An aspartate, its negative charge set beside a proline on a loop, is the most distinctive residue of this site on transcription elongation factor GreA. The binder is a helical miniprotein of 75 residues. Every structure and binding effect described here is computed, and none is measured.

Target: MSKQNDFYLTKEGLAELEAELKDLKENKRKEVAAALKEAKEFGDLSENTDWDDAKSRQLFIEGRISELENILKHAKVIEGVSGDIISVGSTVDVEIEDGKHTFQIVGSTEADPDQGKISDESPIGKALLGKKVGEHAEVEIPAGITTYKVVKIK

Starting binder: SELERLIKLAIELETEFVKKFNKFEAKAKSKEDKKLVKKIKKKYLHYMFRFYMSLKRKYALRFIKFLEEMIELLN

Structure prediction before any mutation:
């Protein structure tokens, strides 16, 4: 991805990411620094698996911090009426061709369809944003039009 | 831009796949051919939904691989 994109979040979604970033910076970063220091003090005579484990955790933590800082720097809060329209952070039940599914609308960096998290910037996510229970979201693809009926907004 | 290229490629391959699949489906008469039509359609929906729900590299690559395999199979 070579261009900066805005990230759309609800107030609740923003607060969740801010809390995660705070925990990473104030707690997890310190925990892994302590683990690295301890592993260094004991690892002189053989392969140091504690160092490798701590280093791997450090890389994950620093990567996640960088990602969250970028999201929050470019975040735009979507104003919505609680519980009656789909917004970023909403969990929705939809009916599609192969049955009923539950999805959470999230920012593009958090999207993972295998875990039921769909991107607010994706065609399906965009089509769902702003819909109410009983409404349909439609996406045109080469195979035709795919339709998502909103059954419930949690 | 590399992600944009993958997305464009996926959609181009999908367009070709749909043409070939529709021809195969229209000619499918045997029980074996109809069973294959069902299997391909089920797999297509699986990969297609995940691609269009995320537009991420991981899911674009999975969709592309599936489409390329099916285009070859349906030749």

Each candidate is made from the best design so far, called the parent, and compared with it. Mutations are always in the binder.

## Candidate 1

Q: The starting binder has no reliable placement on GreA, so its contacts are unknown. What does p.Phe49Trp in helix 2 do?

A: It underperforms in silico. The larger ring leaves the placement unresolved, and the parent stays.

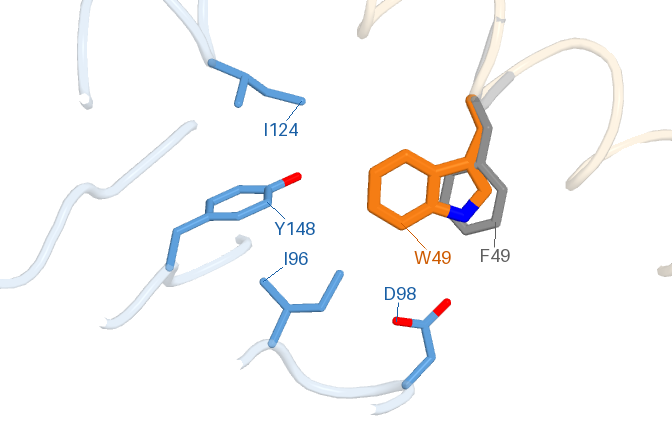
Mutation p.Phe49Trp, with the old binder overlaid on the new pose, shows the old side chain in gray, the new in orange and target Ile96, Asp98, Ile124 and Tyr148 in blue. Each close-up shows one of several predicted models, with close polar atoms joined by dashes; the text follows the consensus of the predictions, so the two can differ.

## Candidate 2

Q: What about p.Tyr52Met, which trades a helix 2 ring for a flexible chain?

A: This is predicted to be harmful and is dropped. No trustworthy contacts are available to explain why.

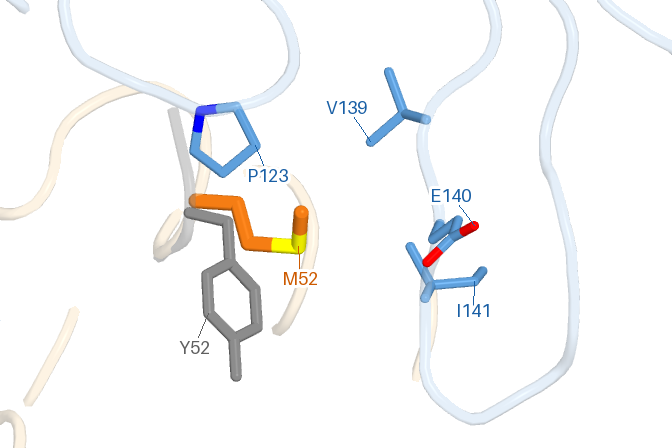
An overlay shows p.Tyr52Met near target Pro123, Val139, Glu140 and Ile141.

## Candidate 3

Q: How do p.Glu14Gln in helix 1 and p.Tyr59Leu in helix 3 fare together?

A: The pair is expected to reduce affinity and is discarded. Docking remains uncertain, and neither mutation can be singled out.

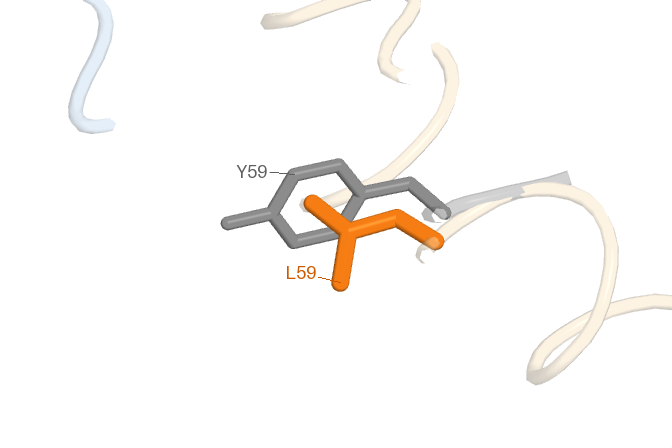
An overlay shows p.Tyr59Leu, with no target residue close enough to draw.

## Candidate 4

Q: What follows from p.Leu45Val, which shortens a nonpolar side chain in helix 2?

A: It underperforms the parent in silico, again without a settled position. Valine suits helices less well than leucine, which may contribute.

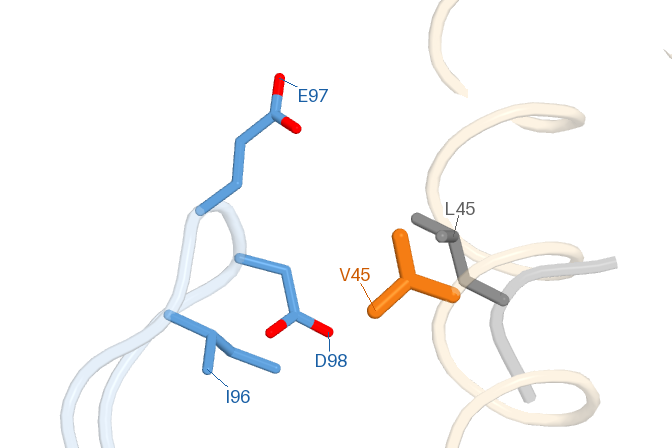
Mutation p.Leu45Val appears with target Ile96, Glu97 and Asp98.

## Candidate 5

Q: What happens when p.His46Phe replaces a polar ring in helix 2 with a nonpolar one?

A: The candidate greatly outperforms its parent in silico and takes its place. The binder now docks in a defined way, yet Phe46 makes no consistent contact with GreA. The effect may be indirect, perhaps through the binder's own packing.

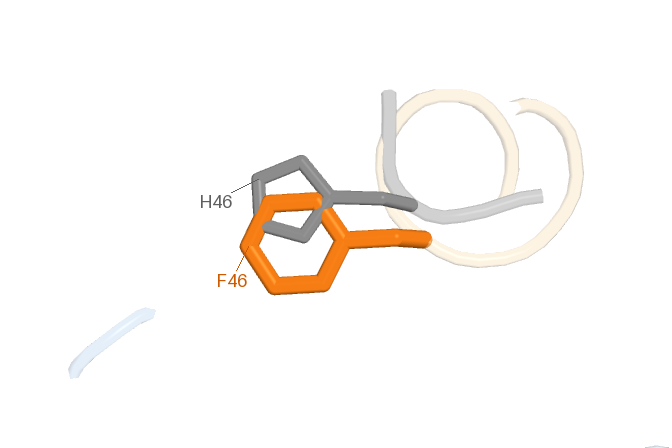
Mutation p.His46Phe is shown with no target residue in drawing range.

## Candidate 6

Q: Binder Thr15 grazes target Pro142, while binder Arg62 forms a salt bridge with target Asp114. What do p.Thr15Lys and p.Arg62Lys do?

A: They are expected to reduce affinity sharply and are not kept. The defined docking disappears. Lysine preserves the charge at 62 but lacks arginine's forked hydrogen-bonding group, although Lys15 could equally be responsible.

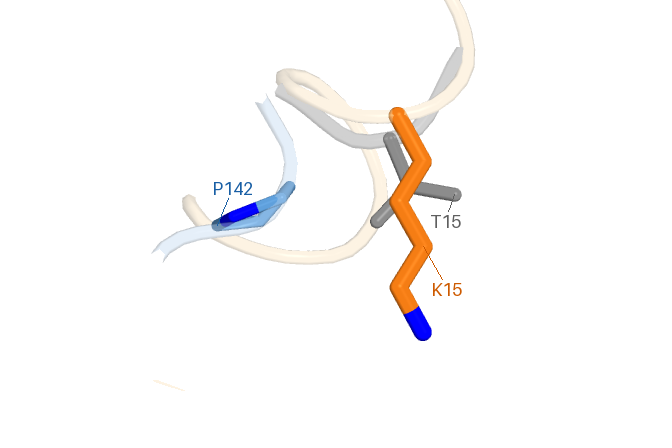
Mutation p.Thr15Lys is drawn beside target Pro142.

## Candidate 7

Q: Binder Leu45 brushes target Glu97 and Asp98. How does p.Leu45Lys fare near these acids?

A: It is predicted to be very harmful, so leucine stays. The binder loses its reliable placement despite the apparent charge match, a result the contacts do not explain.

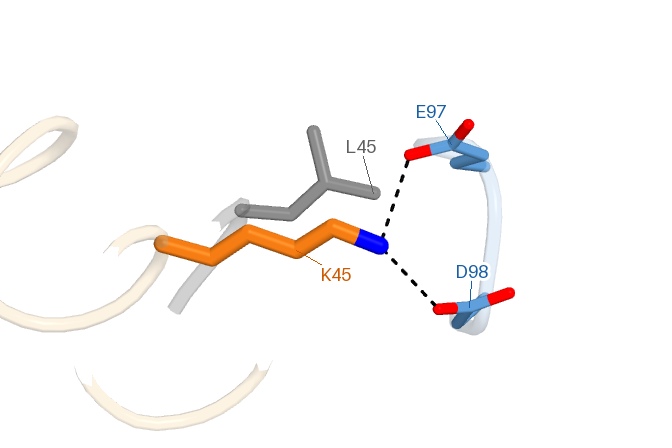
Target Glu97 and Asp98 accompany p.Leu45Lys.

## Candidate 8

Q: Binder Glu68, in helix 3, has no lasting target contact. What does the charge reversal p.Glu68Lys bring?

A: It is expected to enhance affinity and is carried forward. Lys68 has no regular partner either. Longer-range attraction to this acidic site is one possible reason.

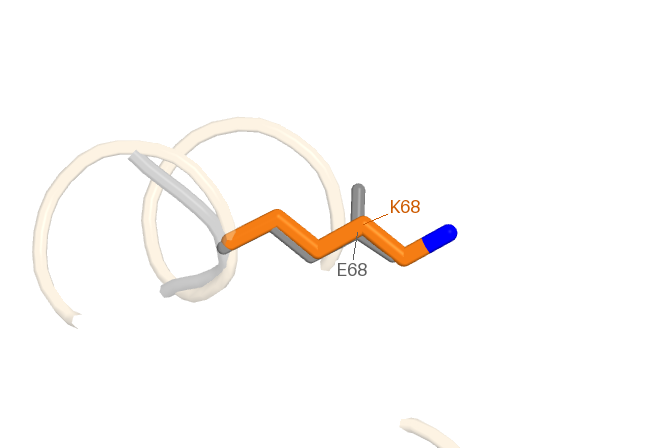
Mutation p.Glu68Lys appears without nearby target residues.

## Candidate 9

Q: Binder Arg62 pairs its charge with target Asp114. What is the effect of p.Arg62Tyr?

A: The candidate underperforms badly in silico and is dropped. Tyr62 finds no steady partner. Binder Lys58 also loses its salt bridge to Asp114, binder Tyr59 its hydrogen bond to that residue's backbone, and binder Tyr52 its backbone bond with target Ile124. The arginine probably helps seat the wider interface.

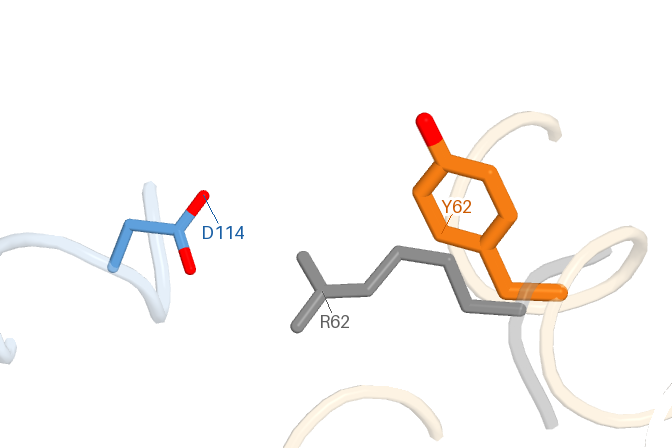
Mutation p.Arg62Tyr is shown with target Asp114.

## Candidate 10

Q: Binder Ser54, at the end of helix 2, rests against target Pro113. What comes of p.Ser54Leu?

A: A large reduction in affinity is expected, and serine stays. The docking becomes uncertain, suggesting too little room for leucine.

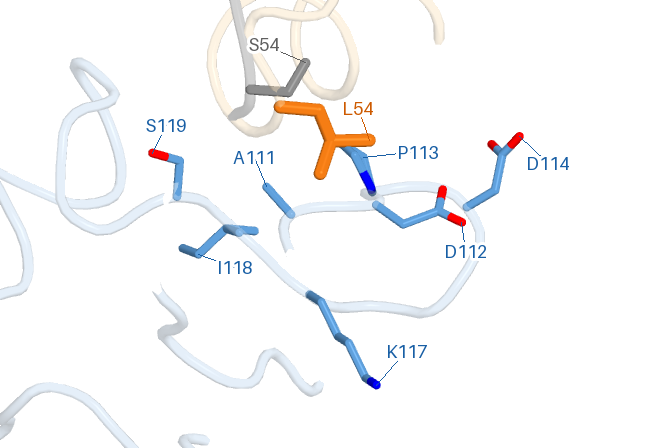
Mutation p.Ser54Leu, overlaid on the parent's pose, lies among target residues including Pro113, Asp114, Ile118 and Ser119.

## Candidate 11

Q: Binder loop residue Leu55 lies against target Pro123, and binder Arg62 bridges to target Asp114. How do p.Leu55Glu and p.Arg62His perform?

A: Together they are predicted to be very harmful and are rejected. Glu55 only skims Pro123, and His62 holds no contact. Binder Lys56 and Tyr59 lose hydrogen bonds to the backbones of target Ser108 and Asp114, respectively. Lost nonpolar packing and lost charge pairing may both matter.

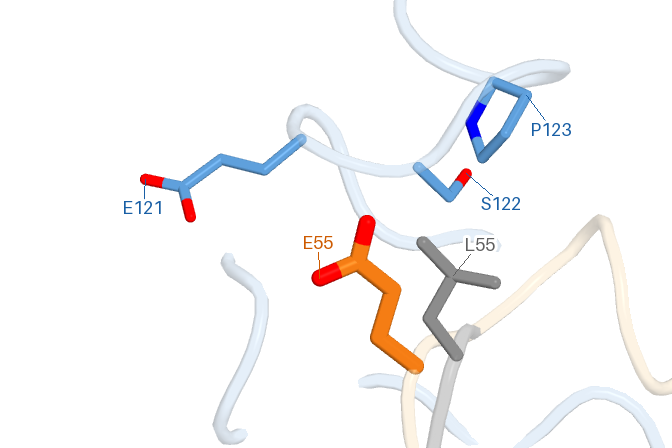
Mutation p.Leu55Glu appears with target Glu121, Ser122 and Pro123.

## Candidate 12

Q: Binder Phe49 presses against target Ile96 and Tyr148, while binder Leu67 has no consistent target contact. What about p.Phe49Pro with p.Leu67Asn?

A: The pair outperforms the parent in silico, and both mutations are kept. Pro49 lightly contacts target Ile124 and Tyr148, Asn67 stays off the interface, and binder Met53 now nestles against Tyr148. Proline usually disturbs a helix, but here it might let helix 2 settle differently. Neither mutation is tested alone, so the credit cannot be assigned.

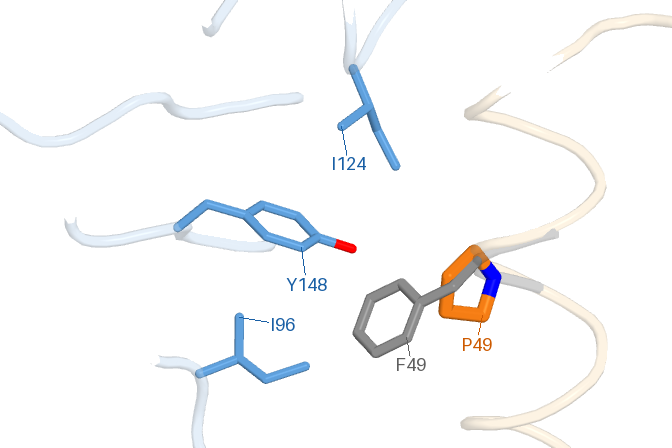
Target Ile96, Ile124 and Tyr148 are drawn with p.Phe49Pro.

## Candidate 13

Q: Binder Leu45 now just reaches target Asp98. What does p.Leu45Lys do in this parent?

A: It is predicted to be harmless but offers no clear gain, so it is not adopted. Lys45 forms salt bridges with target Glu97 and Asp98, whose benefit may be offset by the cost of shedding water. The contrast with candidate 7 suggests that this mutation's effect depends on the rest of the binder.

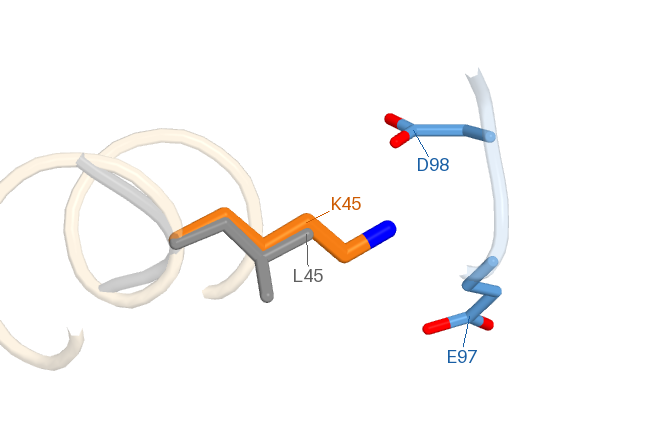
Mutation p.Leu45Lys is pictured with target Glu97 and Asp98.

## Candidate 14

Q: Binder Glu14 leans on target Pro142. Binder Tyr59 lies against target Pro113 and Asp114 and hydrogen-bonds to Asp112 and Asp114. What do p.Glu14Tyr and p.Tyr59Phe do?

A: They underperform by a wide margin in silico and are discarded. No dependable docking remains. Phenylalanine lacks tyrosine's hydrogen-bonding hydroxyl, a plausible cause, though added bulk at 14 could also contribute.

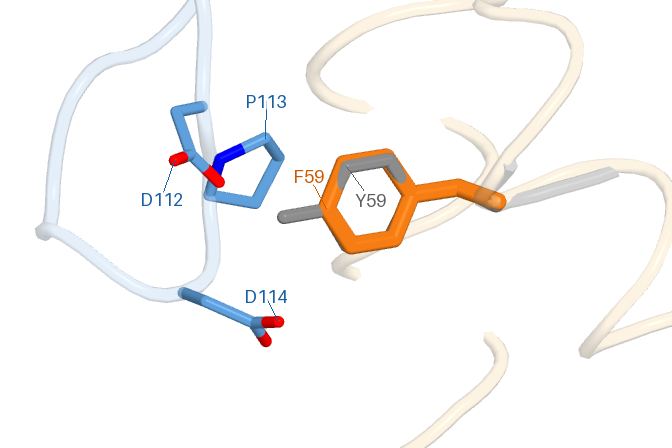
Mutation p.Tyr59Phe, overlaid on the parent's pose, appears with target Asp112, Pro113 and Asp114.

## Candidate 15

Q: With binder Ser54 still against target Pro113, how does p.Ser54Glu fare?

A: It is expected to reduce affinity greatly and is dropped. The placement becomes unreliable, as with leucine. Size is the likeliest shared problem, and nearby acids may also repel glutamate.

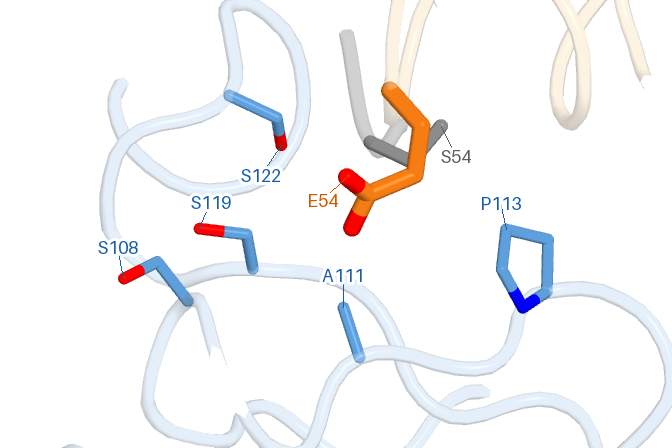
Mutation p.Ser54Glu is shown among target Ser108, Ala111, Pro113, Ser119 and Ser122.

## Candidate 16

Q: Binder Lys35, in helix 2, has no regular target partner. What does p.Lys35Glu change?

A: Predicted affinity is about the same, and the parent stays. Glu35 also lacks steady contact, so this position probably has little bearing on the interface.

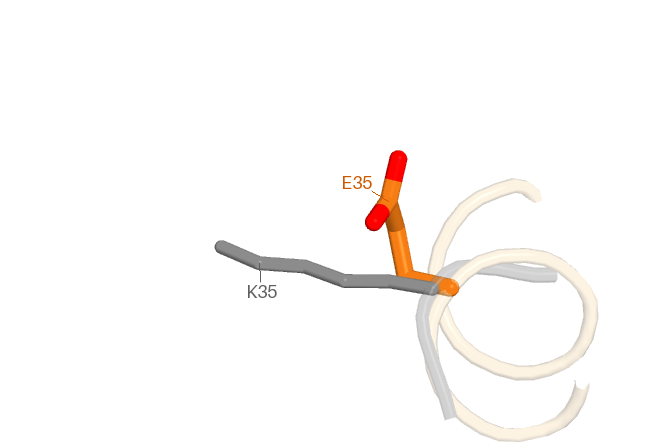
Mutation p.Lys35Glu is drawn with no target residue nearby.

## What the target wants

The best design is candidate 12, carrying p.His46Phe, p.Phe49Pro, p.Leu67Asn and p.Glu68Lys. It far outperforms the starting binder in silico and has a confidently modelled interface.

Final binder: SELERLIKLAIELETEFVKKFNKFEAKAKSKEDKKLVKKIKKKYLFYMPRFYMSLKRKYALRFIKFNKEMIELLN

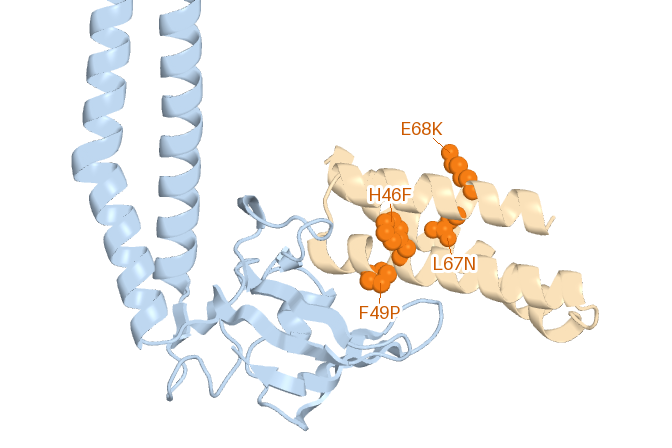
The final complex shows the target in pale blue and the binder in pale orange, with side chains that differ from the start as orange spheres.

The predictions favor positive charge around target Asp114, supplied by binder Arg50, Lys58 and Arg62, with Tyr59 hydrogen-bonding to the same loop. Binder Lys56 adds bonds to the backbone of target Ser108, Thr109 and Ala111.

They also favor nonpolar packing alongside. Binder Met53 meets target Phe103, Pro113, Ile118, Ile124 and Tyr148, binder Tyr52 meets target Pro123, Ile124 and Ile141, and both form backbone hydrogen bonds. Binder Leu55 covers Pro123, while binder Glu14, Val18, Tyr44 and Met48 line the target loop from Ile141 to Ala143. Many of these roles rest on modelled contacts alone.

Phe46 and Lys68 are favored without steady contact, and Pro49 with Asn67 as a pair. The predictions argue against enlarging Ser54 or replacing Arg62 and, less certainly, against altering Leu55 or Tyr59. An added salt bridge, as at position 45, need not improve predicted affinity.